User: The target is a DUF3630 domain-containing protein from Pseudoalteromonas.

Target sequence (residues unprefixed): MTTKKLFSDHILITPVELPDDEEFELWATIYLHNDAISSLEFEQGADRHLMRFKFKNTPFNLNFEHYSQSIWINCDSQQDLNLLPELYSSL

Starting antibody Fv (heavy H: and light L:, each numbered sequentially): VH: QVQLVQSGAEVKKPGASVKVSCKASGYTFTSYYIHWVRQAPGQGLEWMGYIKPKSGDASYHQNFKDRVTMTRDTSISTAYMELSRLRSDDTAVYYCARFNVSDDDGPGSVIWGQGTTVTVSS VL: DIVMSQSPSSLSASVGDRVTITCKSSQSLDDEEFGIIGLAWYQQKPGKSPKLLIYWASYLASGVPDRFSGSGSGTDFTLTISSLQPEDFATYYCQQTMEGITFGQGTKLEIK

Co-folded model of the target and the binder:
Amino acid sequence: MTTKKLFSDHILITPVELPDDEEFELWATIYLHNDAISSLEFEQGADRHLMRFKFKNTPFNLNFEHYSQSIWINCDSQQDLNLLPELYSSL
Amino acid sequence: QVQLVQSGAEVKKPGASVKVSCKASGYTFTSYYIHWVRQAPGQGLEWMGYIKPKSGDASYHQNFKDRVTMTRDTSISTAYMELSRLRSDDTAVYYCARFNVSDDDGPGSVIWGQGTTVTVSS
Amino acid sequence: DIVMSQSPSSLSASVGDRVTITCKSSQSLDDEEFGIIGLAWYQQKPGKSPKLLIYWASYLASGVPDRFSGSGSGTDFTLTISSLQPEDFATYYCQQTMEGITFGQGTKLEIK
Repeated sequence: MTTKKLFSDHILITPVELPDDEEFELWATIYLHNDAISSLEFEQGADRHLMRFKFKNTPFNLNFEHYSQSIWINCDSQQDLNLLPELYSSL
Repeated sequence: QVQLVQSGAEVKKPGASVKVSCKASGYTFTSYYIHWVRQAPGQGLEWMGYIKPKSGDASYHQNFKDRVTMTRDTSISTAYMELSRLRSDDTAVYYCARFNVSDDDGPGSVIWGQGTTVTVSS
Repeated sequence: DIVMSQSPSSLSASVGDRVTITCKSSQSLDDEEFGIIGLAWYQQKPGKSPKLLIYWASYLASGVPDRFSGSGSGTDFTLTISSLQPEDFATYYCQQTMEGITFGQGTKLEIK
């Protein structure tokens, strides 16, 4: 069972089985399969990847860091942090 | 309990090779990358690269790519690092590690092996 | 490689002191796209493997006492121990994960 922890500025996600960098896009698409989440858009970087998505019409990012295989959700705008607890509950 | 247990100390001559093992227990070996880091006497930590245990693919730091080979055996949950054409300045403690950042002290935490001392002397 | 420089190389302090160790990187460790800072702090005691203290510059690792804190952004970072305990005498390393992995050269904290 994937676990999650809410911080003031992000949600840390710990999957039961961690995806590697090549598996992350598929894993993220499945993890974000939710009626309240839309507009998935994958972006690949050298050492980091992200899946952009919307929750309540607000943009969020589900991120992957290659070296530590860390997975977290954040948002680009400070104002949007007020939705983070609701997003946490919906996941 | 989650742990990484490494093979014992080795003494080698210049020009030889060394192969250090790192046995994982207490977690799903194939889900976590294994990194290798060395530390020369009185010196800091030097990252050498990592292996993906699921696929066997490895990535090496430029300073080691022509001398290091990282492998694994998933049937015994063990990773290996082999360094060839040893020089006296390869004398170091060699660590295996997982660098996963986790929200707790459970199986996803950063874990280091106990280290393996490799001495290269003529 | 991103070069990591720590200062001081060593320092002496007494139990109960407040201690500050700095780390400078040759490039920014701010990952603005991902909203993290690719900087961690490790503690290493003689004959032992390193232990994670701080990740993403300021987040305390699980099980680490709250007398440890991290701060900084860009290229300048600080590890602070608010009131030294006997078990805190060790060598401390910063680590970057923005581009490969590089460690600082270490700061040895000794009892006065």

All structures and changes in binding here are predicted, not measured.

Is the H:Tyr33Gln + H:Lys52Arg variant a better binder than the starting design?

Advisor: No, it is predicted to be poorer, so the start remains the incumbent. H:Tyr33 rests against Asp20, His66 and Gln69 and hydrogen-bonds to Asp21, which also pairs with H:Lys52. The variant cannot be placed reliably on the target, so its contacts offer no explanation.

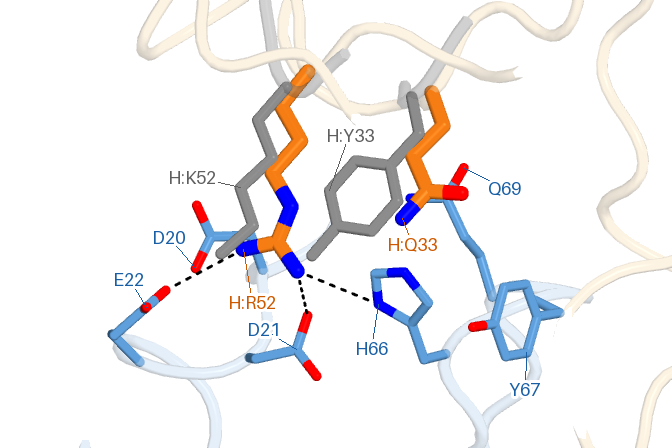
H:Tyr33Gln + H:Lys52Arg near Asp20, Asp21, His66 and Gln69, with old side chains gray, new ones orange and target residues blue. Only one of the repeated predictions is pictured each time, with dashes for its possible hydrogen bonds; the text counts only contacts that most of the models share.

User: Is the effect of L:Glu33Lys on affinity positive, negative or null?

Advisor: Positive in the prediction, making this the incumbent. In CDR-L1, glutamate pairs with Arg52 but sits near the similarly charged Glu43. Lysine bridges to Glu43 instead and keeps the Leu50 contact, apparently a useful trade in this design.

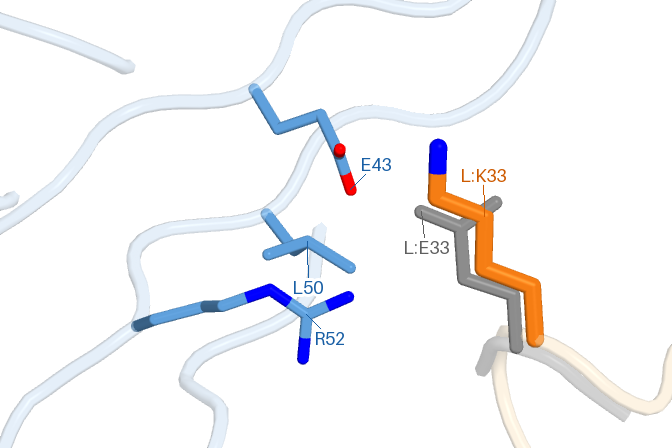
L:Glu33Lys beside Glu43, Leu50 and Arg52.

User: Which way does H:Tyr33Arg + L:Lys33Glu shift affinity?

Advisor: Downward; predicted affinity drops sharply. Arginine forms salt bridges with Asp20 and Asp21, but H:His35 and H:Trp47 lose their packing against Tyr67, as does H:Tyr50 against His66. The light chain also gives up its Glu43 bridge. The new charge pairs seem unable to repay these losses.

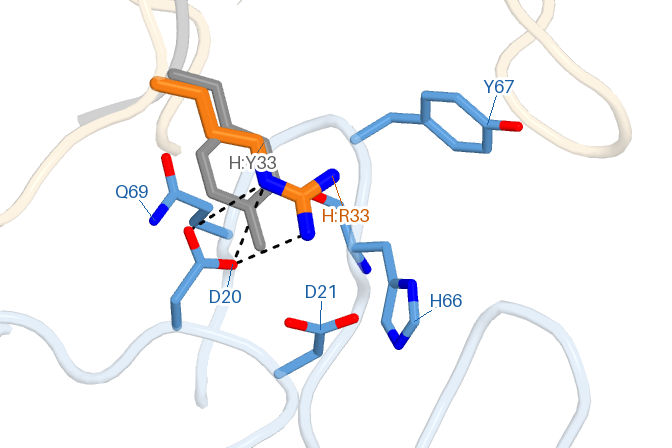
H:Tyr33Arg among Asp20, Asp21, His66, Tyr67 and Gln69.

User: Does H:Val101Ile + L:Phe34Tyr weaken binding?

Advisor: No, modelled binding is stronger, and both substitutions are kept. In CDR-H3, isoleucine reaches Ser68, where valine has no lasting contact. Tyrosine preserves the ring's packing against Arg48, His49, Leu50 and Asn63, adding hydrogen bonds to the Arg48 backbone and, through its own backbone, to Trp72. Either substitution could supply the gain.

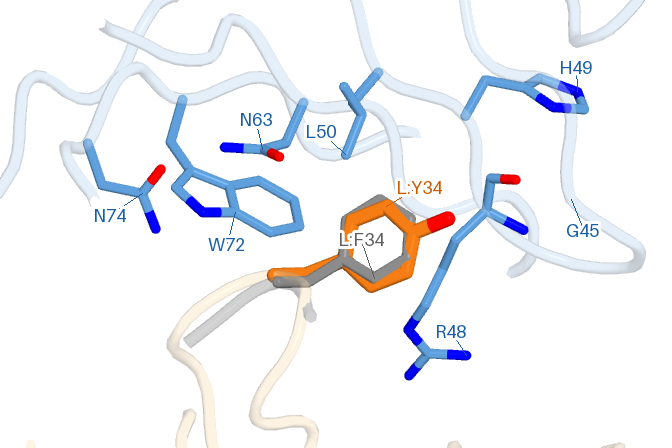
L:Phe34Tyr among Arg48, His49, Leu50, Asn63 and Trp72.

User: Does H:Asp103Glu give a better binder than the incumbent?

Advisor: No, they are predicted to be on par, so aspartate stays. Both acids lie against Lys5 and form a salt bridge with it, suggesting that either length serves.

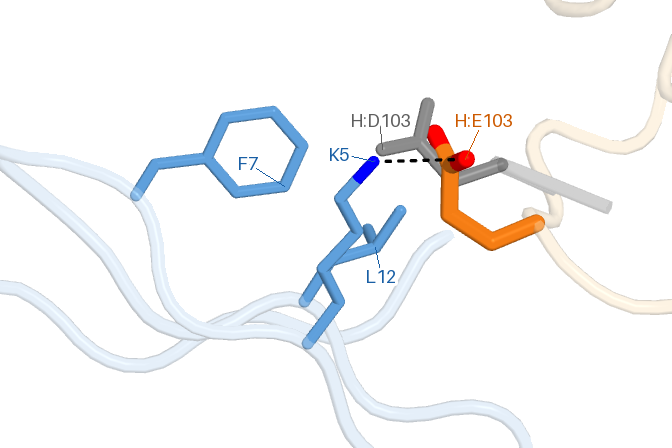
H:Asp103Glu near Lys5, Phe7 and Leu12.

User: Is the effect of H:Tyr33Leu + L:Asp31Trp positive, negative or null?

Advisor: Negative, as computed. Leucine still touches His66 and Gln69 but loses Asp20 and the hydrogen bond to the Asp21 backbone. Tryptophan lies against Arg48 and Glu65 but cannot reproduce aspartate's salt bridge with Arg48. Each removes a polar interaction, so both may contribute.

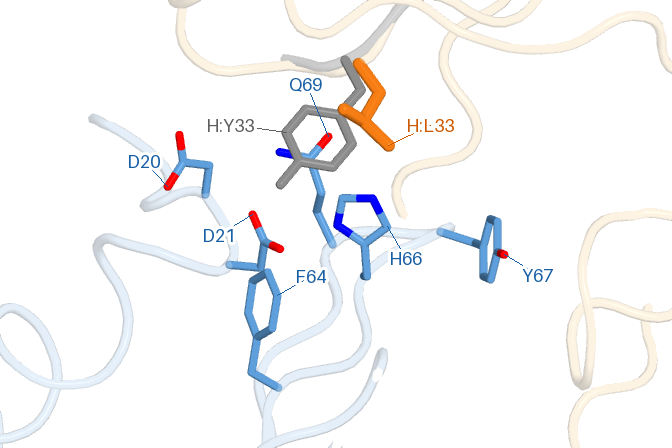
H:Tyr33Leu near Asp20, Asp21, His66 and Gln69.

User: In which direction does H:Ser31Tyr + H:His35Val move affinity?

Advisor: Downward; affinity is expected to fall. Tyrosine keeps serine's Glu17 contact and adds Val16, but loses the backbone hydrogen bond to Gln69. Valine abandons histidine's packing and hydrogen bond with Tyr67, and L:Gly100 loses its bond there too. Gains elsewhere, including a bridge from H:Lys54 to Glu17, apparently fall short.

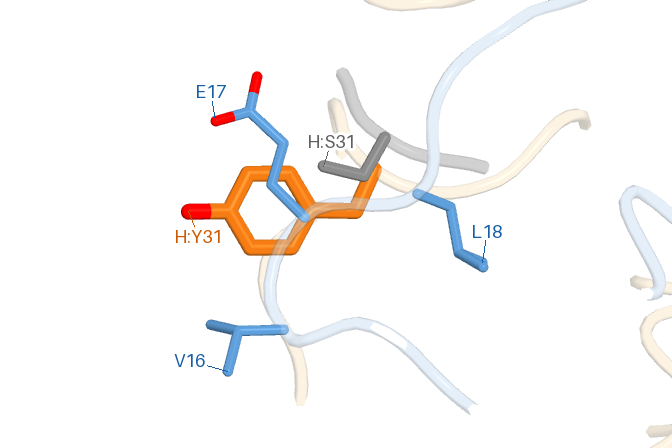
H:Ser31Tyr beside Val16, Glu17 and Leu18.

User: Does L:Lys33Glu alone make a weaker binder?

Advisor: No, predicted binding is about the same, and lysine stays. Glutamate keeps Leu50 but replaces the Glu43 bridge with a like-charge approach, while H:Tyr50 shifts from His66 to Tyr67. These contacts do not explain why lysine's earlier advantage disappears; it may depend on the surrounding sequence.

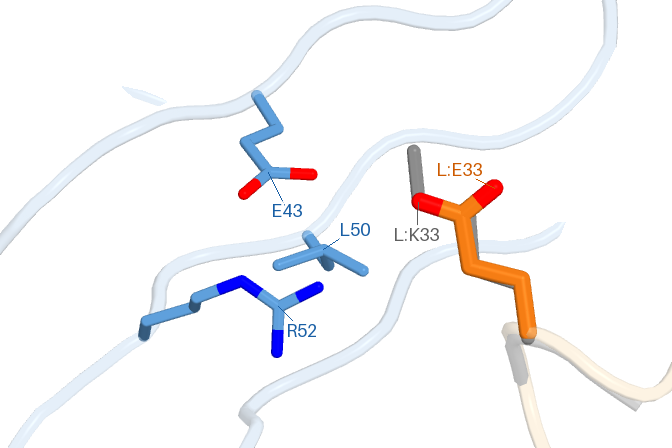
L:Lys33Glu beside Glu43, Leu50 and Arg52.

User: Is the L:Gly100Leu variant better than the incumbent?

Advisor: No, they are level in the prediction, so glycine remains. This CDR-L3 position bonds to Tyr67 through its backbone either way, and the leucine side chain finds no target partner.

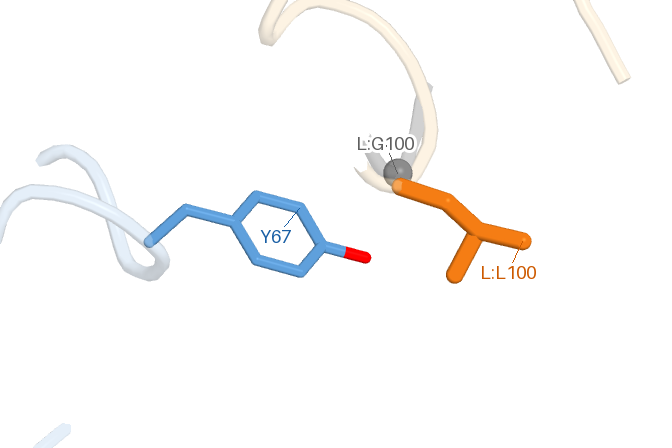
L:Gly100Leu next to Tyr67.

User: Is H:Ser31Tyr alone positive, negative or null for affinity?

Advisor: Null, as modelled, and serine stays. Tyrosine retains the Glu17 and Gln69 contacts and adds a hydrogen bond to Glu17 without evident benefit. This points to H:His35Val as the likelier liability in the earlier pair.

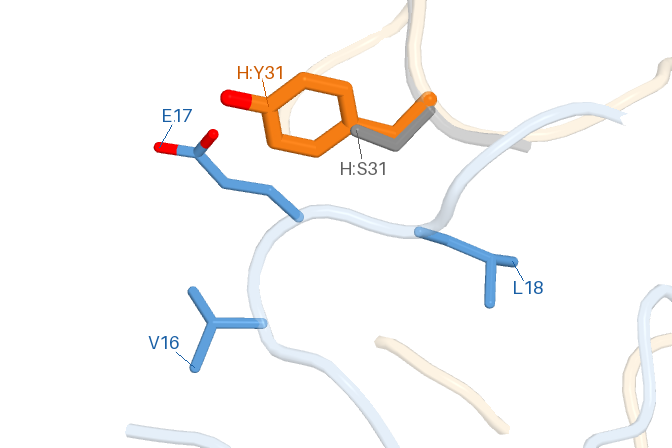
H:Ser31Tyr with Val16, Glu17 and Leu18.

User: Which way does L:Gly38Leu shift affinity?

Advisor: Upward; predicted affinity rises, and this becomes the incumbent. Glycine makes no stable contact, whereas leucine reaches from CDR-L1 to Arg48 and Glu65, and L:Thr97 gains contact with Tyr67. Leucine probably fills unused space against the carbon portions of those charged side chains.

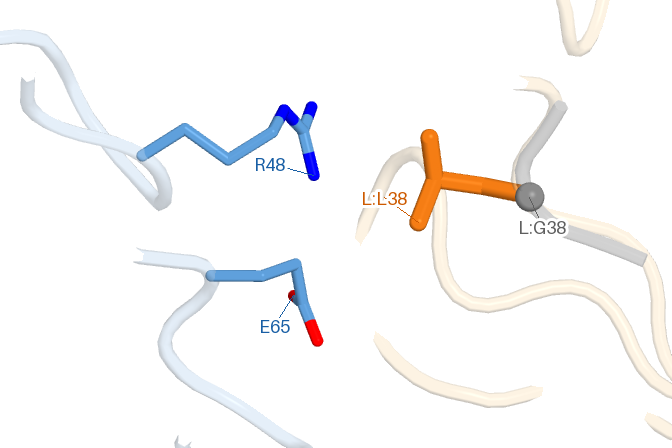
L:Gly38Leu beside Arg48 and Glu65.

User: Does H:Tyr32Ala + H:Asp105Pro weaken binding?

Advisor: No, it is predicted to strengthen it, and both carry forward. Alanine gives up tyrosine's Leu18 contact and only grazes Gln69, while neither residue at H:105 steadily touches the target. Elsewhere, H:Thr28 meets Glu17 and H:Asn100 gains a hydrogen bond to Gln69. The loops may settle better, perhaps because proline stiffens CDR-H3, but the direct contacts do not explain the gain.

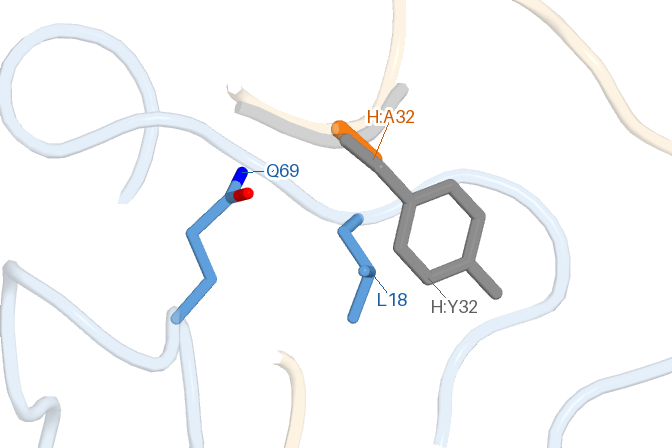
H:Tyr32Ala near Leu18 and Gln69.

User: Does L:Ile36Arg improve on the incumbent?

Advisor: No, it is a poorer binder by prediction. Arginine keeps isoleucine's Trp72 contact and adds packing and a hydrogen bond with His10. Meanwhile, H:Asp103 trades its Lys5 salt bridge for contacts with Leu12 and Thr14. That exchange, or a charge in a site suited to isoleucine, may be the cost.

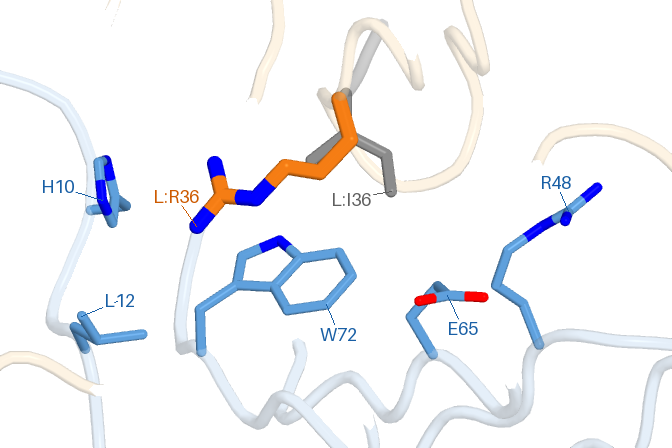
L:Ile36Arg near His10, Leu12 and Trp72.

User: Is the effect of H:Asn100Arg + L:Tyr34Thr positive, negative or null?

Advisor: The computed effect is negative. Arginine keeps Leu18 but loses asparagine's hydrogen bonds to Gln69 and the Ser68 backbone. Threonine, much smaller than tyrosine, loses His49, Leu50 and the bond to the Arg48 backbone. CDR-H1 also loses contacts with Glu17 and Gln69. The harm could come from either substitution.

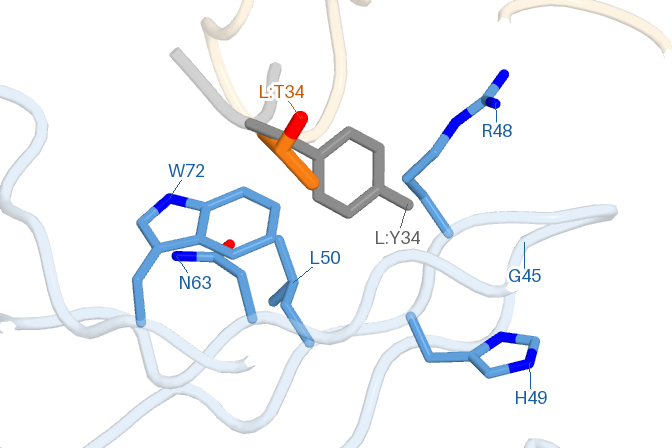
L:Tyr34Thr among Arg48, His49, Leu50, Asn63 and Trp72.

User: Where does L:Ile36Gln take affinity?

Advisor: Downward, according to the prediction. Both residues touch Trp72, and some packing is even gained elsewhere, so the contacts leave this unexplained. Plausibly, a nonpolar side chain suits the tryptophan ring better than a flexible amide does.

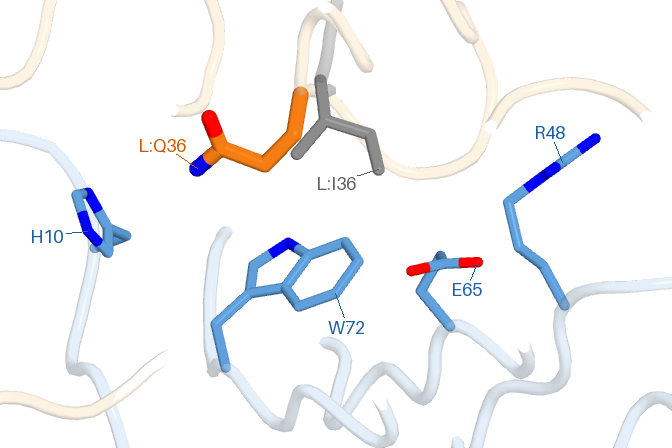
L:Ile36Gln near His10, Arg48, Glu65 and Trp72.

User: Does H:Ser31Lys + L:Ile36Leu make a weaker binder?

Advisor: Yes, far weaker as modelled. Lysine gains a salt bridge with Glu17 but loses serine's backbone bond to Gln69, and H:Thr28 leaves Glu17. Leucine touches Trp72 as isoleucine does, though its different branching may fit less well. Neither substitution is isolated, and these modest changes hardly explain so large a drop.

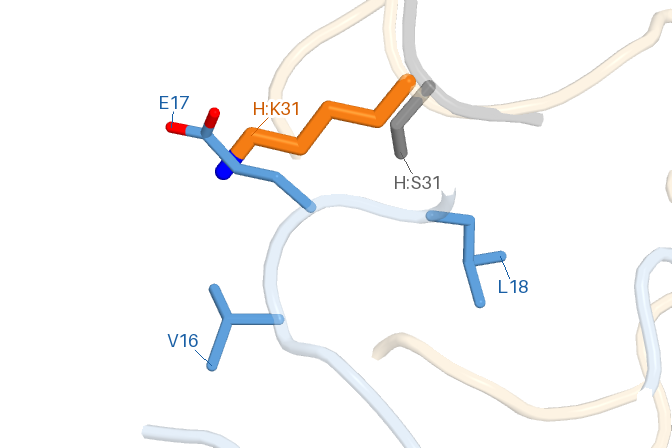
H:Ser31Lys beside Val16, Glu17 and Leu18.

User: Is the H:Asp57Glu variant a better binder than the incumbent?

Advisor: No, predicted binding is comparable, so aspartate stays. It has no persistent target contact from its place in CDR-H2. The longer glutamate approaches the negative Glu22, with no apparent penalty.

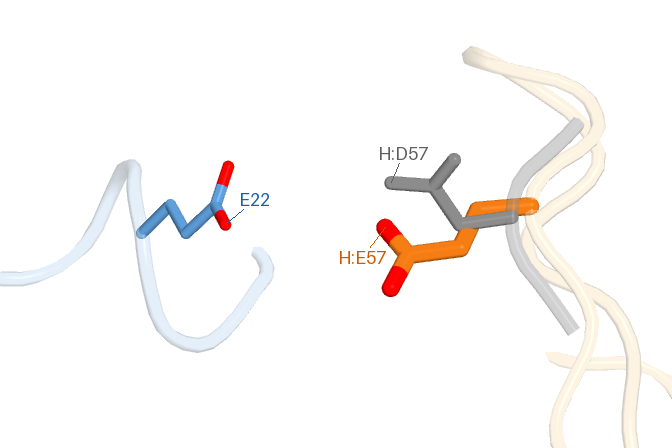
H:Asp57Glu near Glu22.

User: Which design comes out best overall?

Advisor: The one carrying H:Tyr32Ala + H:Val101Ile + H:Asp105Pro + L:Glu33Lys + L:Phe34Tyr + L:Gly38Leu. It is predicted to bind far better than the start, with a confidently modelled interface.

Its sequence: VH: QVQLVQSGAEVKKPGASVKVSCKASGYTFTSAYIHWVRQAPGQGLEWMGYIKPKSGDASYHQNFKDRVTMTRDTSISTAYMELSRLRSDDTAVYYCARFNISDDPGPGSVIWGQGTTVTVSS VL: DIVMSQSPSSLSASVGDRVTITCKSSQSLDDEKYGIILLAWYQQKPGKSPKLLIYWASYLASGVPDRFSGSGSGTDFTLTISSLQPEDFATYYCQQTMEGITFGQGTKLEIK

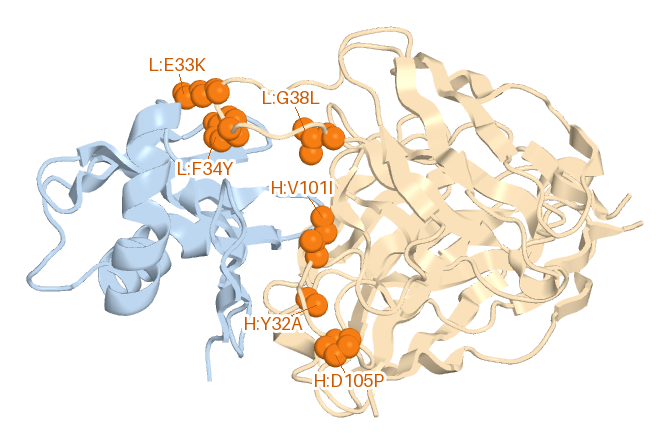
The whole final complex, with the target pale blue, the binder pale orange and side chains that differ from the start as orange spheres.

User: What does this target want from a binder?

Advisor: Around the target's His66 to Gln69 loop, the predictions favor aromatic and hydrogen-bonding side chains: H:Tyr33, H:His35, H:Trp47, H:Tyr50 and H:Asn100, with nonpolar H:Ile101 against Ser68. Across the strands bearing Arg48, Leu50, Glu65 and Trp72, they favor an aromatic ring at L:34, isoleucine at L:36 and leucine at L:38.

Complementary charges accompany this packing: H:Lys52 with Asp21, H:Lys54 with Glu23, either acid at H:103 with Lys5, and L:Asp31 with Arg48. L:Lys33 pairs with Glu43, though its benefit seems to depend on context.

The predictions discourage polar replacements for L:Ile36. Variants that replace H:Tyr33, H:His35, H:Asn100 or L:Asp31, or remove the L:34 ring, also fare worse, although that evidence comes from paired substitutions. Above all, they favor filling unused space while preserving existing packing and hydrogen bonds; an added salt bridge is no guarantee of improvement.